# Editing a minibinder against a YubB ferredoxin-like protein

The target is a YubB ferredoxin-like domain-containing protein from Bacteroidota.

Target sequence: MANWCNNIVIFTGEPRKLEEMEQMFQAMASREKETGRGQLPPFIQSDDGYLFDIYLEEGTFYYDTRWVPNTEILVQTADHFKAGFMHMYSEFAMGIFGEANYGQGILTDSRLDYEDFSRFEYDESGVYLFEGQSYETDMEILELLLERKKTGPDSPRGLTR

Starting binder: MWRLIARYRFNPMISPEYIERHVKGLKKYVAKHPEYEGEFEVYKDKEGNTHIYVRIRDKKEGQ

Predicted structure:
Amino acid sequence: MANWCNNIVIFTGEPRKLEEMEQMFQAMASREKETGRGQLPPFIQSDDGYLFDIYLEEGTFYYDTRWVPNTEILVQTADHFKAGFMHMYSEFAMGIFGEANYGQGILTDSRLDYEDFSRFEYDESGVYLFEGQSYETDMEILELLLERKKTGPDSPRGLTR
Amino acid sequence: MWRLIARYRFNPMISPEYIERHVKGLKKYVAKHPEYEGEFEVYKDKEGNTHIYVRIRDKKEGQ
């Protein structure tokens, strides 16, 4: 039984290519409903990174993946359509929260880890404590921590150039 | 117009207390923006996963 990782993706590119991509994702969503099975773009061969609960709203793509984000599948998809993307992902039970950006063959992936999640704690009174401050939501802290990582000088290099 | 801003799926092994805390946090997050109206949908599917959907709209649109 997998933990489910949430994925939110916005693609960028030529309008015609984005329309083709939307049609492909809509076809994948329909096939998932028909078969009950996770989906991959038809041009990708992989044993992993299947997309579940595929949903498109106003140009934003939503889906779940088992355990971890499927950023490598998104890179292959983006390359096929000559597109870029912003990919936000989260799985809070295992301490995953991050953002990947791809364009012109360059991938940057800023991800929080267990150490980051251990930097705040939940008080029994219903607030989160972080760096001497109280927050009503862990999301406020996670967004702050992620922004700190995004401004760092050492972004991961892309898989292709 | 309602916009989806967050969605989650928690498998049956995730504690109900963790999920309840997560939903409370999402409600507080939306409440910090008084210009928005929030809609929260929480349900279990037949496999026992808990789904959470959070949507918002401008209050002027909901009047």

Every structure and binding effect described here is a computational prediction, not a measurement.

## The strands facing the target's W4, D53 and D64

The first design makes N49→I on binder strand 3, where the asparagine just grazes the target's W4. The variant is predicted to be a worse binder than the reference, meaning the best design so far, here the starting sequence. It has no reliable bound structure, and so slim an original contact does not explain the loss.

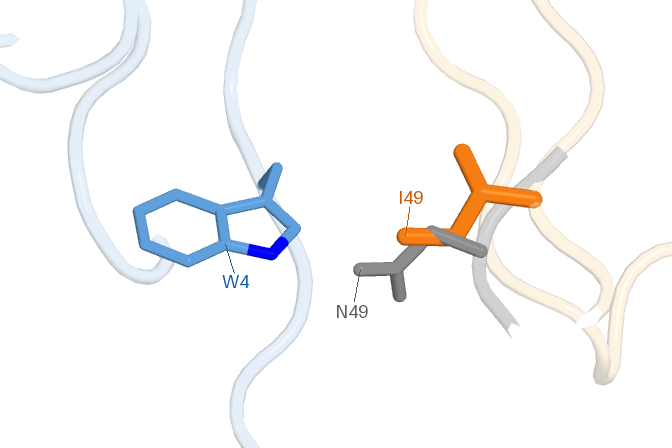
N49→I beside the target's W4, with the old side chain gray, the new one orange and the target residue blue. Only one of the repeated predictions is pictured each time, with dashes for its possible hydrogen bonds; the text follows the consensus of the predictions, so the two can differ.

On binder strand 1, R7 forms a salt bridge with the target's D64, hydrogen-bonds to the backbone of D53, and lies against D53, Y62 and Y63. If you make R7→M, predicted binding goes down. The new placement is uncertain, but methionine is uncharged and cannot supply those polar links, which probably accounts for the drop.

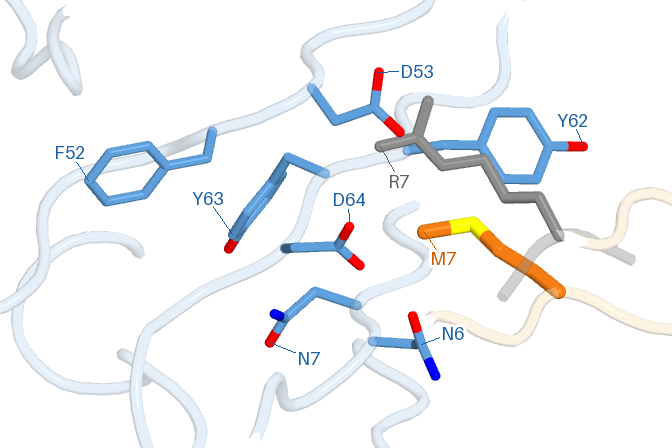
R7→M among the target's D53, Y62, Y63 and D64.

R9→E changes a nearby binder arginine that rests on the target's W4 and D64 and pairs with the charges of D53 and D64. With this edit introduced, computed affinity falls sharply. No dependable complex emerges; a negative side chain is likely repelled by the aspartates.

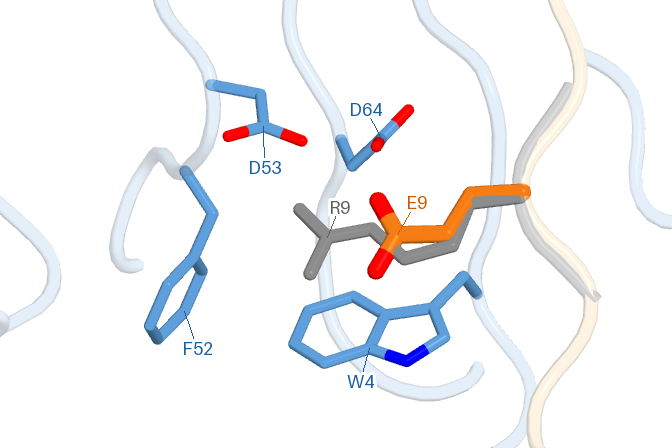
R9→E laid onto the reference's pose, with the target's W4, D53 and D64.

R9→H offers the same tryptophan and aspartates a small ring instead. This variant's affinity is expected to sink below the reference. Its contacts are unresolved, but histidine is shorter than arginine and mostly neutral, so it plausibly serves an acidic patch less well.

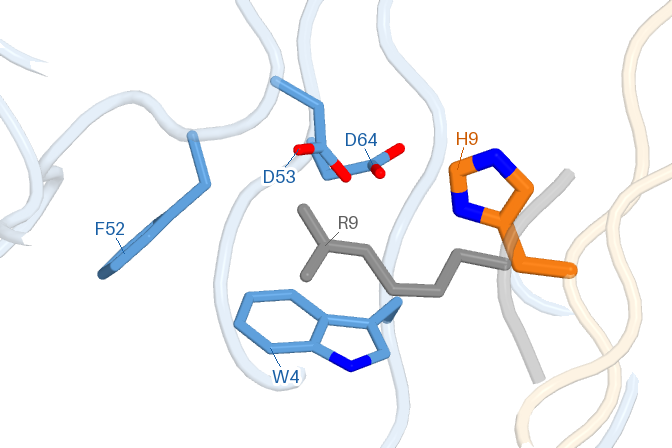
R9→H near the target's W4, D53 and D64.

Back on strand 3, H51→R replaces a binder histidine that only brushes the target's D53. Relative to the reference, the edit makes a better predicted binder. R51 forms a salt bridge with D53, suggesting that reach and positive charge pay off here. Meanwhile, the binder's R9 gives up its own bridge to D53, R7 gains a hydrogen bond to the target's N6, and L4 loses its backbone bonds to the target's E57 and Y62. R51 is carried forward.

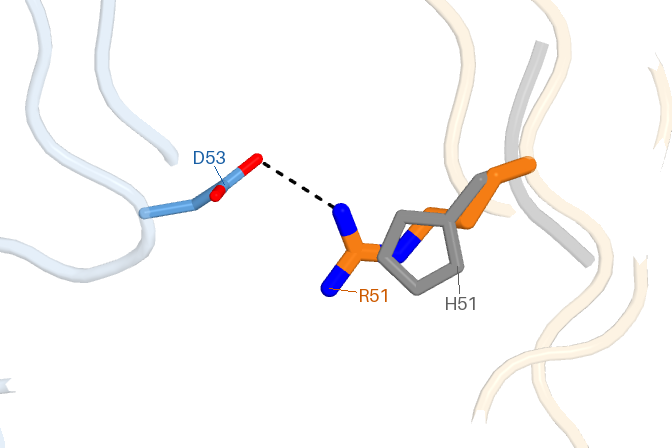
H51→R beside the target's D53.

In this new reference, R9→G removes a binder side chain that still meets the target's W4 and bridges to D64. The variant is modelled as a worse binder. Glycine hardly reaches W4, and although the binder's R51 picks up a salt bridge to D64, that apparently cannot replace R9.

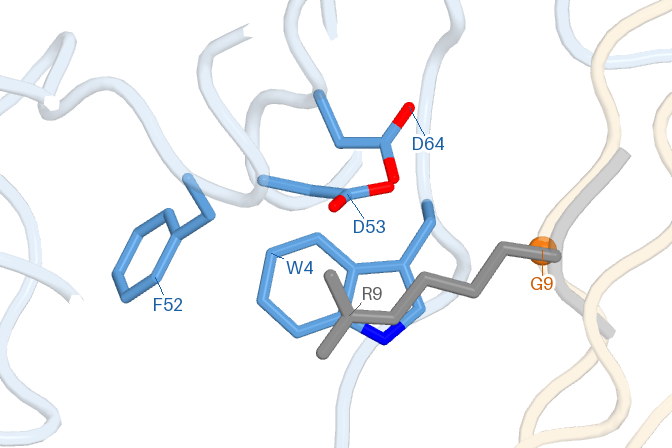
R9→G with the target's W4, D53 and D64.

## The loop after strand 1 and its neighbours

The binder's loop residue I14 lightly touches the target's N3 and A93. If you make I14→V, predicted binding stays about where it is. Valine skims only A93, while the binder's R7 adds a hydrogen bond to the backbone of the target's Y63. The missing methyl group seems to matter little, and the reference keeps I14.

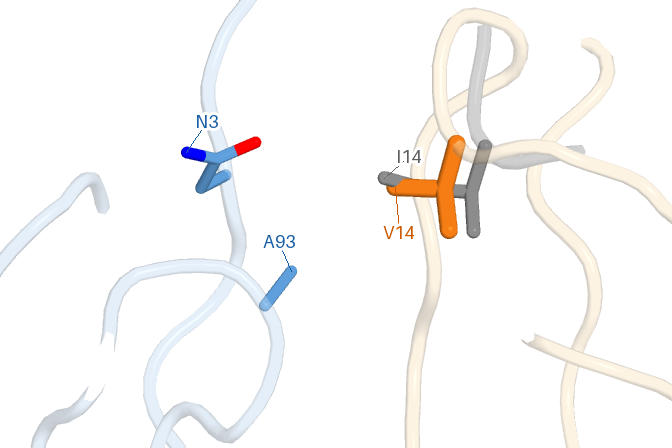
I14→V near the target's N3 and A93.

On binder helix 1, R21 leans against the target's Y122 and Y128. With R21→L introduced, computed affinity falls steeply. No trustworthy bound arrangement is available to show why. A purely hydrophobic side chain may suit this site poorly, but the result does not establish that arginine itself is needed.

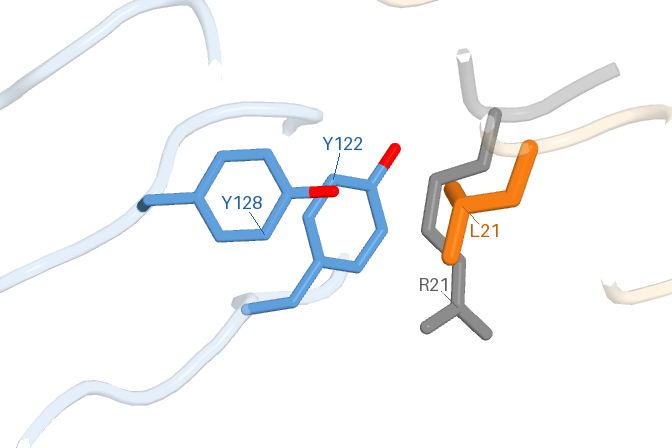
R21→L beside the target's Y122 and Y128.

M13→I alters a binder loop residue that sits against the target's M1. The variant's predicted affinity drops below the reference. Isoleucine meets M1 too, so the contacts offer no explanation; its branching near the backbone may fit the loop less comfortably.

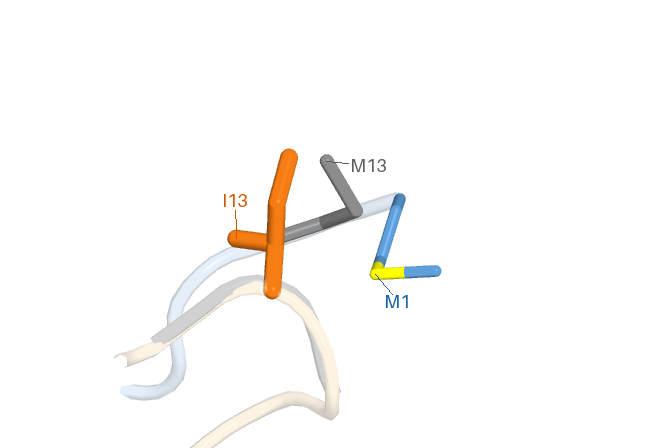
M13→I next to the target's M1.

In the same binder loop, N11 touches the target's M1 and hydrogen-bonds to N3 and the backbone of A2. Relative to the reference, N11→Y makes a far poorer predicted binder. The variant cannot be placed with confidence. Tyrosine is probably too bulky to reproduce the small amide's bonds to the target's N-terminus.

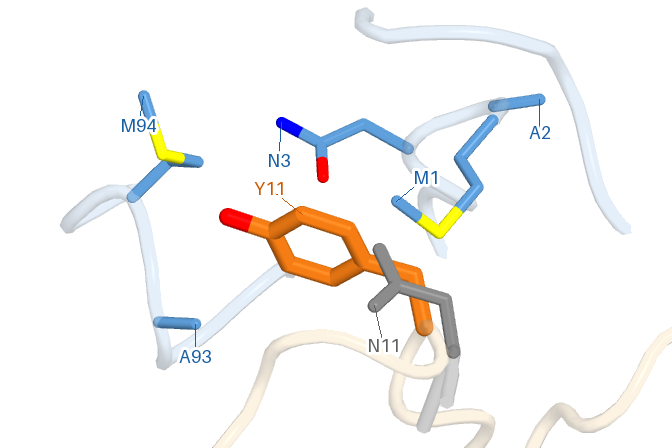
N11→Y with the target's M1, A2 and N3.

R7→H returns to binder strand 1, where the arginine now bridges to the target's D53 and D64, hydrogen-bonds to N6 and the D53 backbone, and contacts Y55, Y62 and Y63. This design is predicted to be a much worse binder than the reference. Its geometry is uncertain, but histidine likely lacks the length and charge to hold that network together.

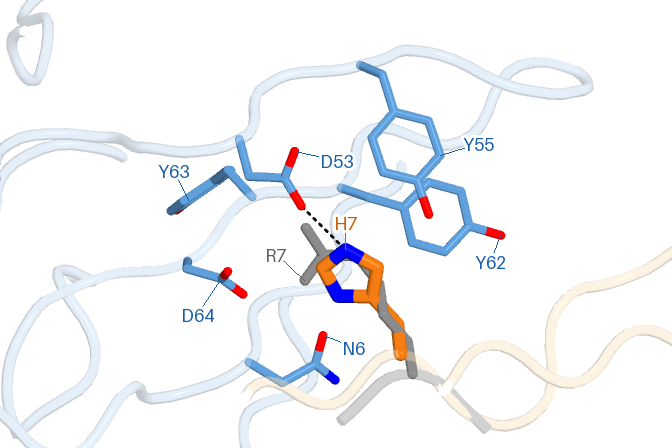
R7→H among the target's N6, D53, Y62 and D64.

## Helix 1 and the surrounding strands and loops

Y18 on the binder's helix lies against the target's F92 and A93 and hydrogen-bonds to the F92 backbone. If you make Y18→F, computed binding goes up. The ring keeps both neighbours without the hydrogen bond, though the binder's H22 loses contact with F92. This hydrophobic patch may prefer a ring with no hydroxyl to strip of water. F18 joins R51 in the reference.

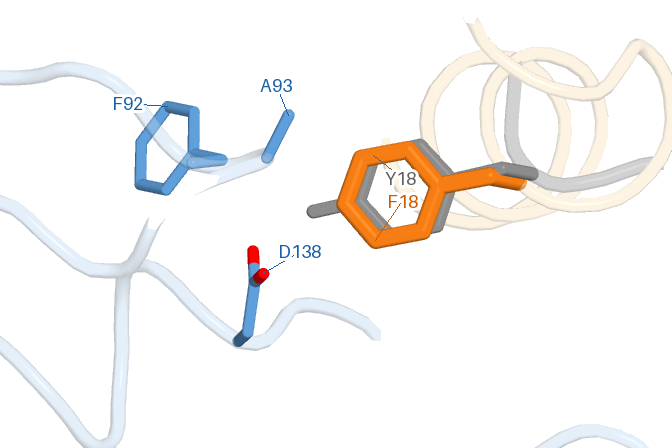
Y18→F beside the target's F92 and A93.

R51→T shortens the strand 3 side chain that pairs with the target's D53. With this edit introduced, modelled affinity falls. Threonine makes no lasting target contact, which points again to the salt bridge. The binder's L4 regains its backbone bonds, but R7 loses its hold on the target's N6 and Y63, and H22 its hydrogen bond to the target's D138.

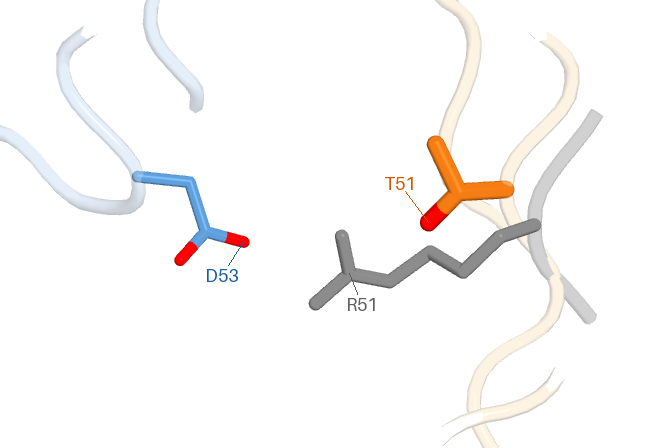
R51→T near the target's D53.

G25→R adds a long side chain where the binder's helix only skirts the target's E136 and T137. Affinity is expected to sink below the reference. R25 does form a salt bridge with the target's D138, but the binder's H22 loses its bond to that residue, and L4 and R7 shift as in the previous design. The new charge pair may displace more than it adds.

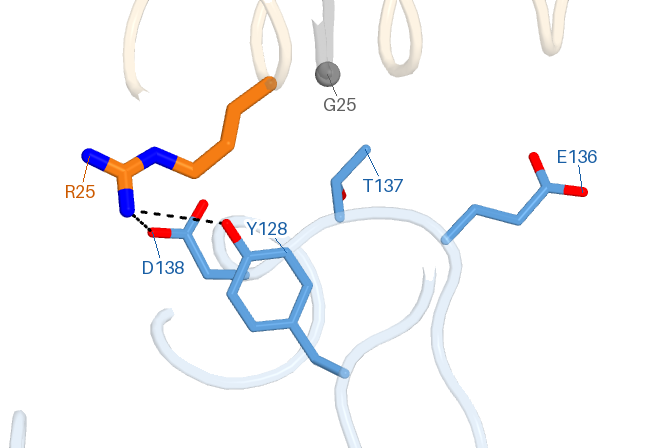
G25→R with the target's E136, T137 and D138.

R7→H comes up again, now alongside F18, with the binder's arginine still engaging the target's N6, D53, Y62, Y63 and D64. Relative to the reference, it makes a far poorer predicted binder. Histidine hydrogen-bonds to N6 and touches Y62 but engages neither aspartate, suggesting that the salt bridges are what it fails to replace.

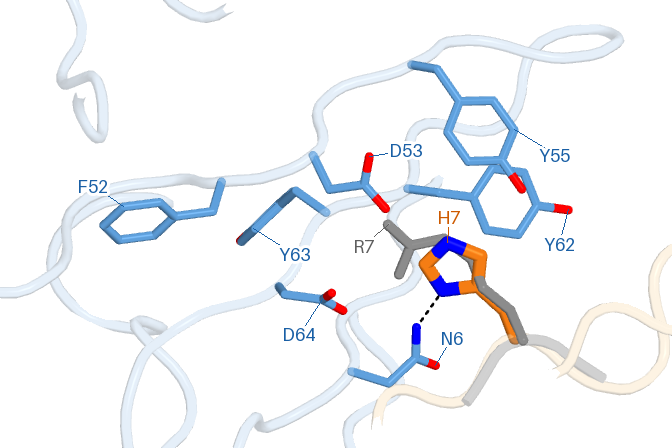
R7→H with the target's N6, D53, Y62 and D64.

R21→D reverses the charge of a binder helix residue that currently rests on the target's Y122. The variant is predicted to be about as good a binder as the reference. Aspartate has no persistent target contact; elsewhere, the binder's L4 recovers its backbone bonds while R7, H22 and Y29 shed contacts. Set beside the leucine design, made on an earlier reference, this hints that polarity matters more here than touching Y122. R21 stays.

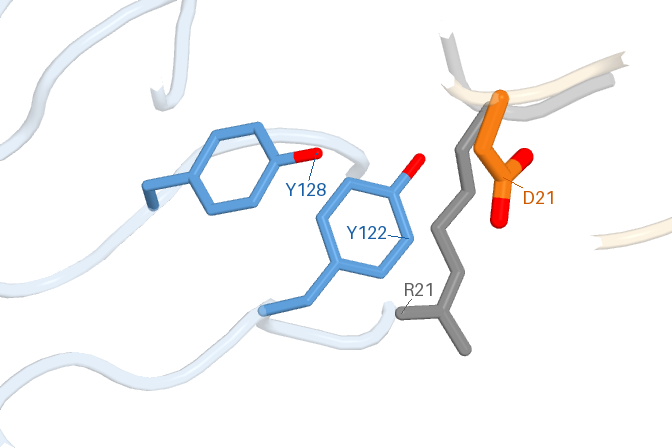
R21→D near the target's Y122 and Y128.

R7→Y puts an aromatic ring in place of the binder arginine that bridges to the target's D53 and D64. If you make this edit, predicted binding goes far down. No convincing complex results. Like methionine and histidine, tyrosine presumably cannot satisfy the acidic pair.

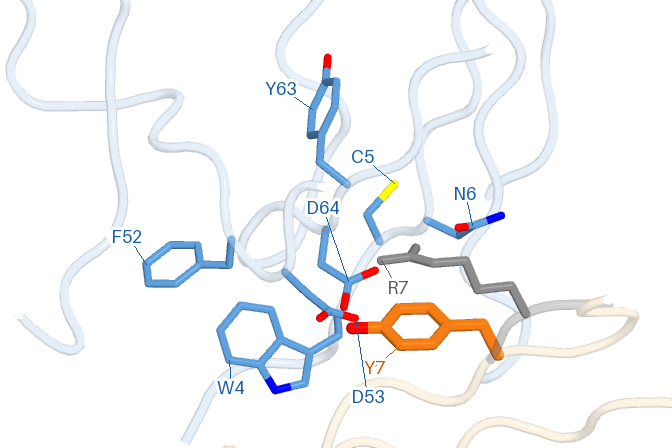
R7→Y laid onto the reference's pose, with the target's N6, D53, Y63 and D64.

F18→W enlarges the binder ring that covers the target's F92 and A93. With it introduced, computed affinity falls. Tryptophan keeps F92 but loses A93, while the binder's H22 returns to F92 and R9 settles against the target's D64. The larger ring probably fits the patch less snugly.

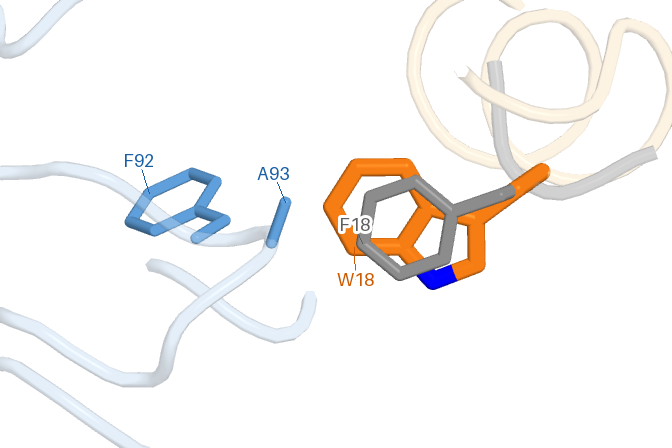
F18→W beside the target's F92 and A93.

H33→F changes a binder residue in the loop after helix 1 that has no consistent contact with the target. The variant's predicted affinity rises far above the reference. Phenylalanine makes no steady contact either, so direct interactions do not explain the gain. The binder's L4 regains contact with the target's Y55 and backbone bonds to E57 and Y62, while R7 and H22 lose some contacts, but the same shifts accompany weaker designs too. F33 may instead stabilize the binder's own fold. The edit is kept.

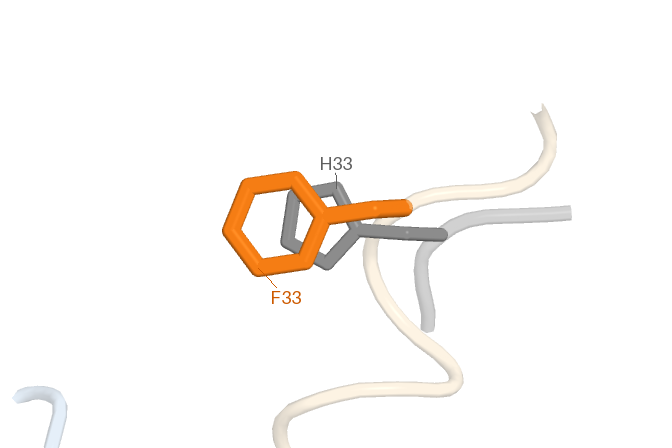
H33→F, with the old binder laid onto the new pose and no target residue close enough to draw.

## The interface as a whole

The best design combines H51→R, Y18→F and H33→F, and is predicted to bind far better than the start.

Final binder: MWRLIARYRFNPMISPEFIERHVKGLKKYVAKFPEYEGEFEVYKDKEGNTRIYVRIRDKKEGQ

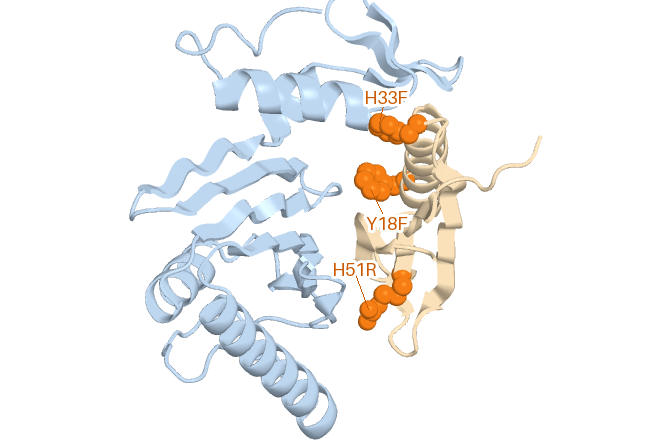
The final complex, with the target pale blue, the binder pale orange and the side chains changed from the start as orange spheres.

The predictions favor arginines at binder positions 7, 9 and 51, facing the target's acidic D53 and D64. They also favor a small hydrogen-bonding amide at 11 and methionine at 13 along the target's N-terminus, phenylalanine at 18 against the target's F92 and A93, and phenylalanine at 33, outside the contact surface. The binder's L4, Y8, P12, H22, K28, Y29 and K32 also meet the target, but no edit tests them.

The computed results argue against neutral or acidic replacements for those arginines, a bulky ring at 11, a hydroxyl or larger ring at 18, leucine at 21, arginine at 25 and isoleucine at 49.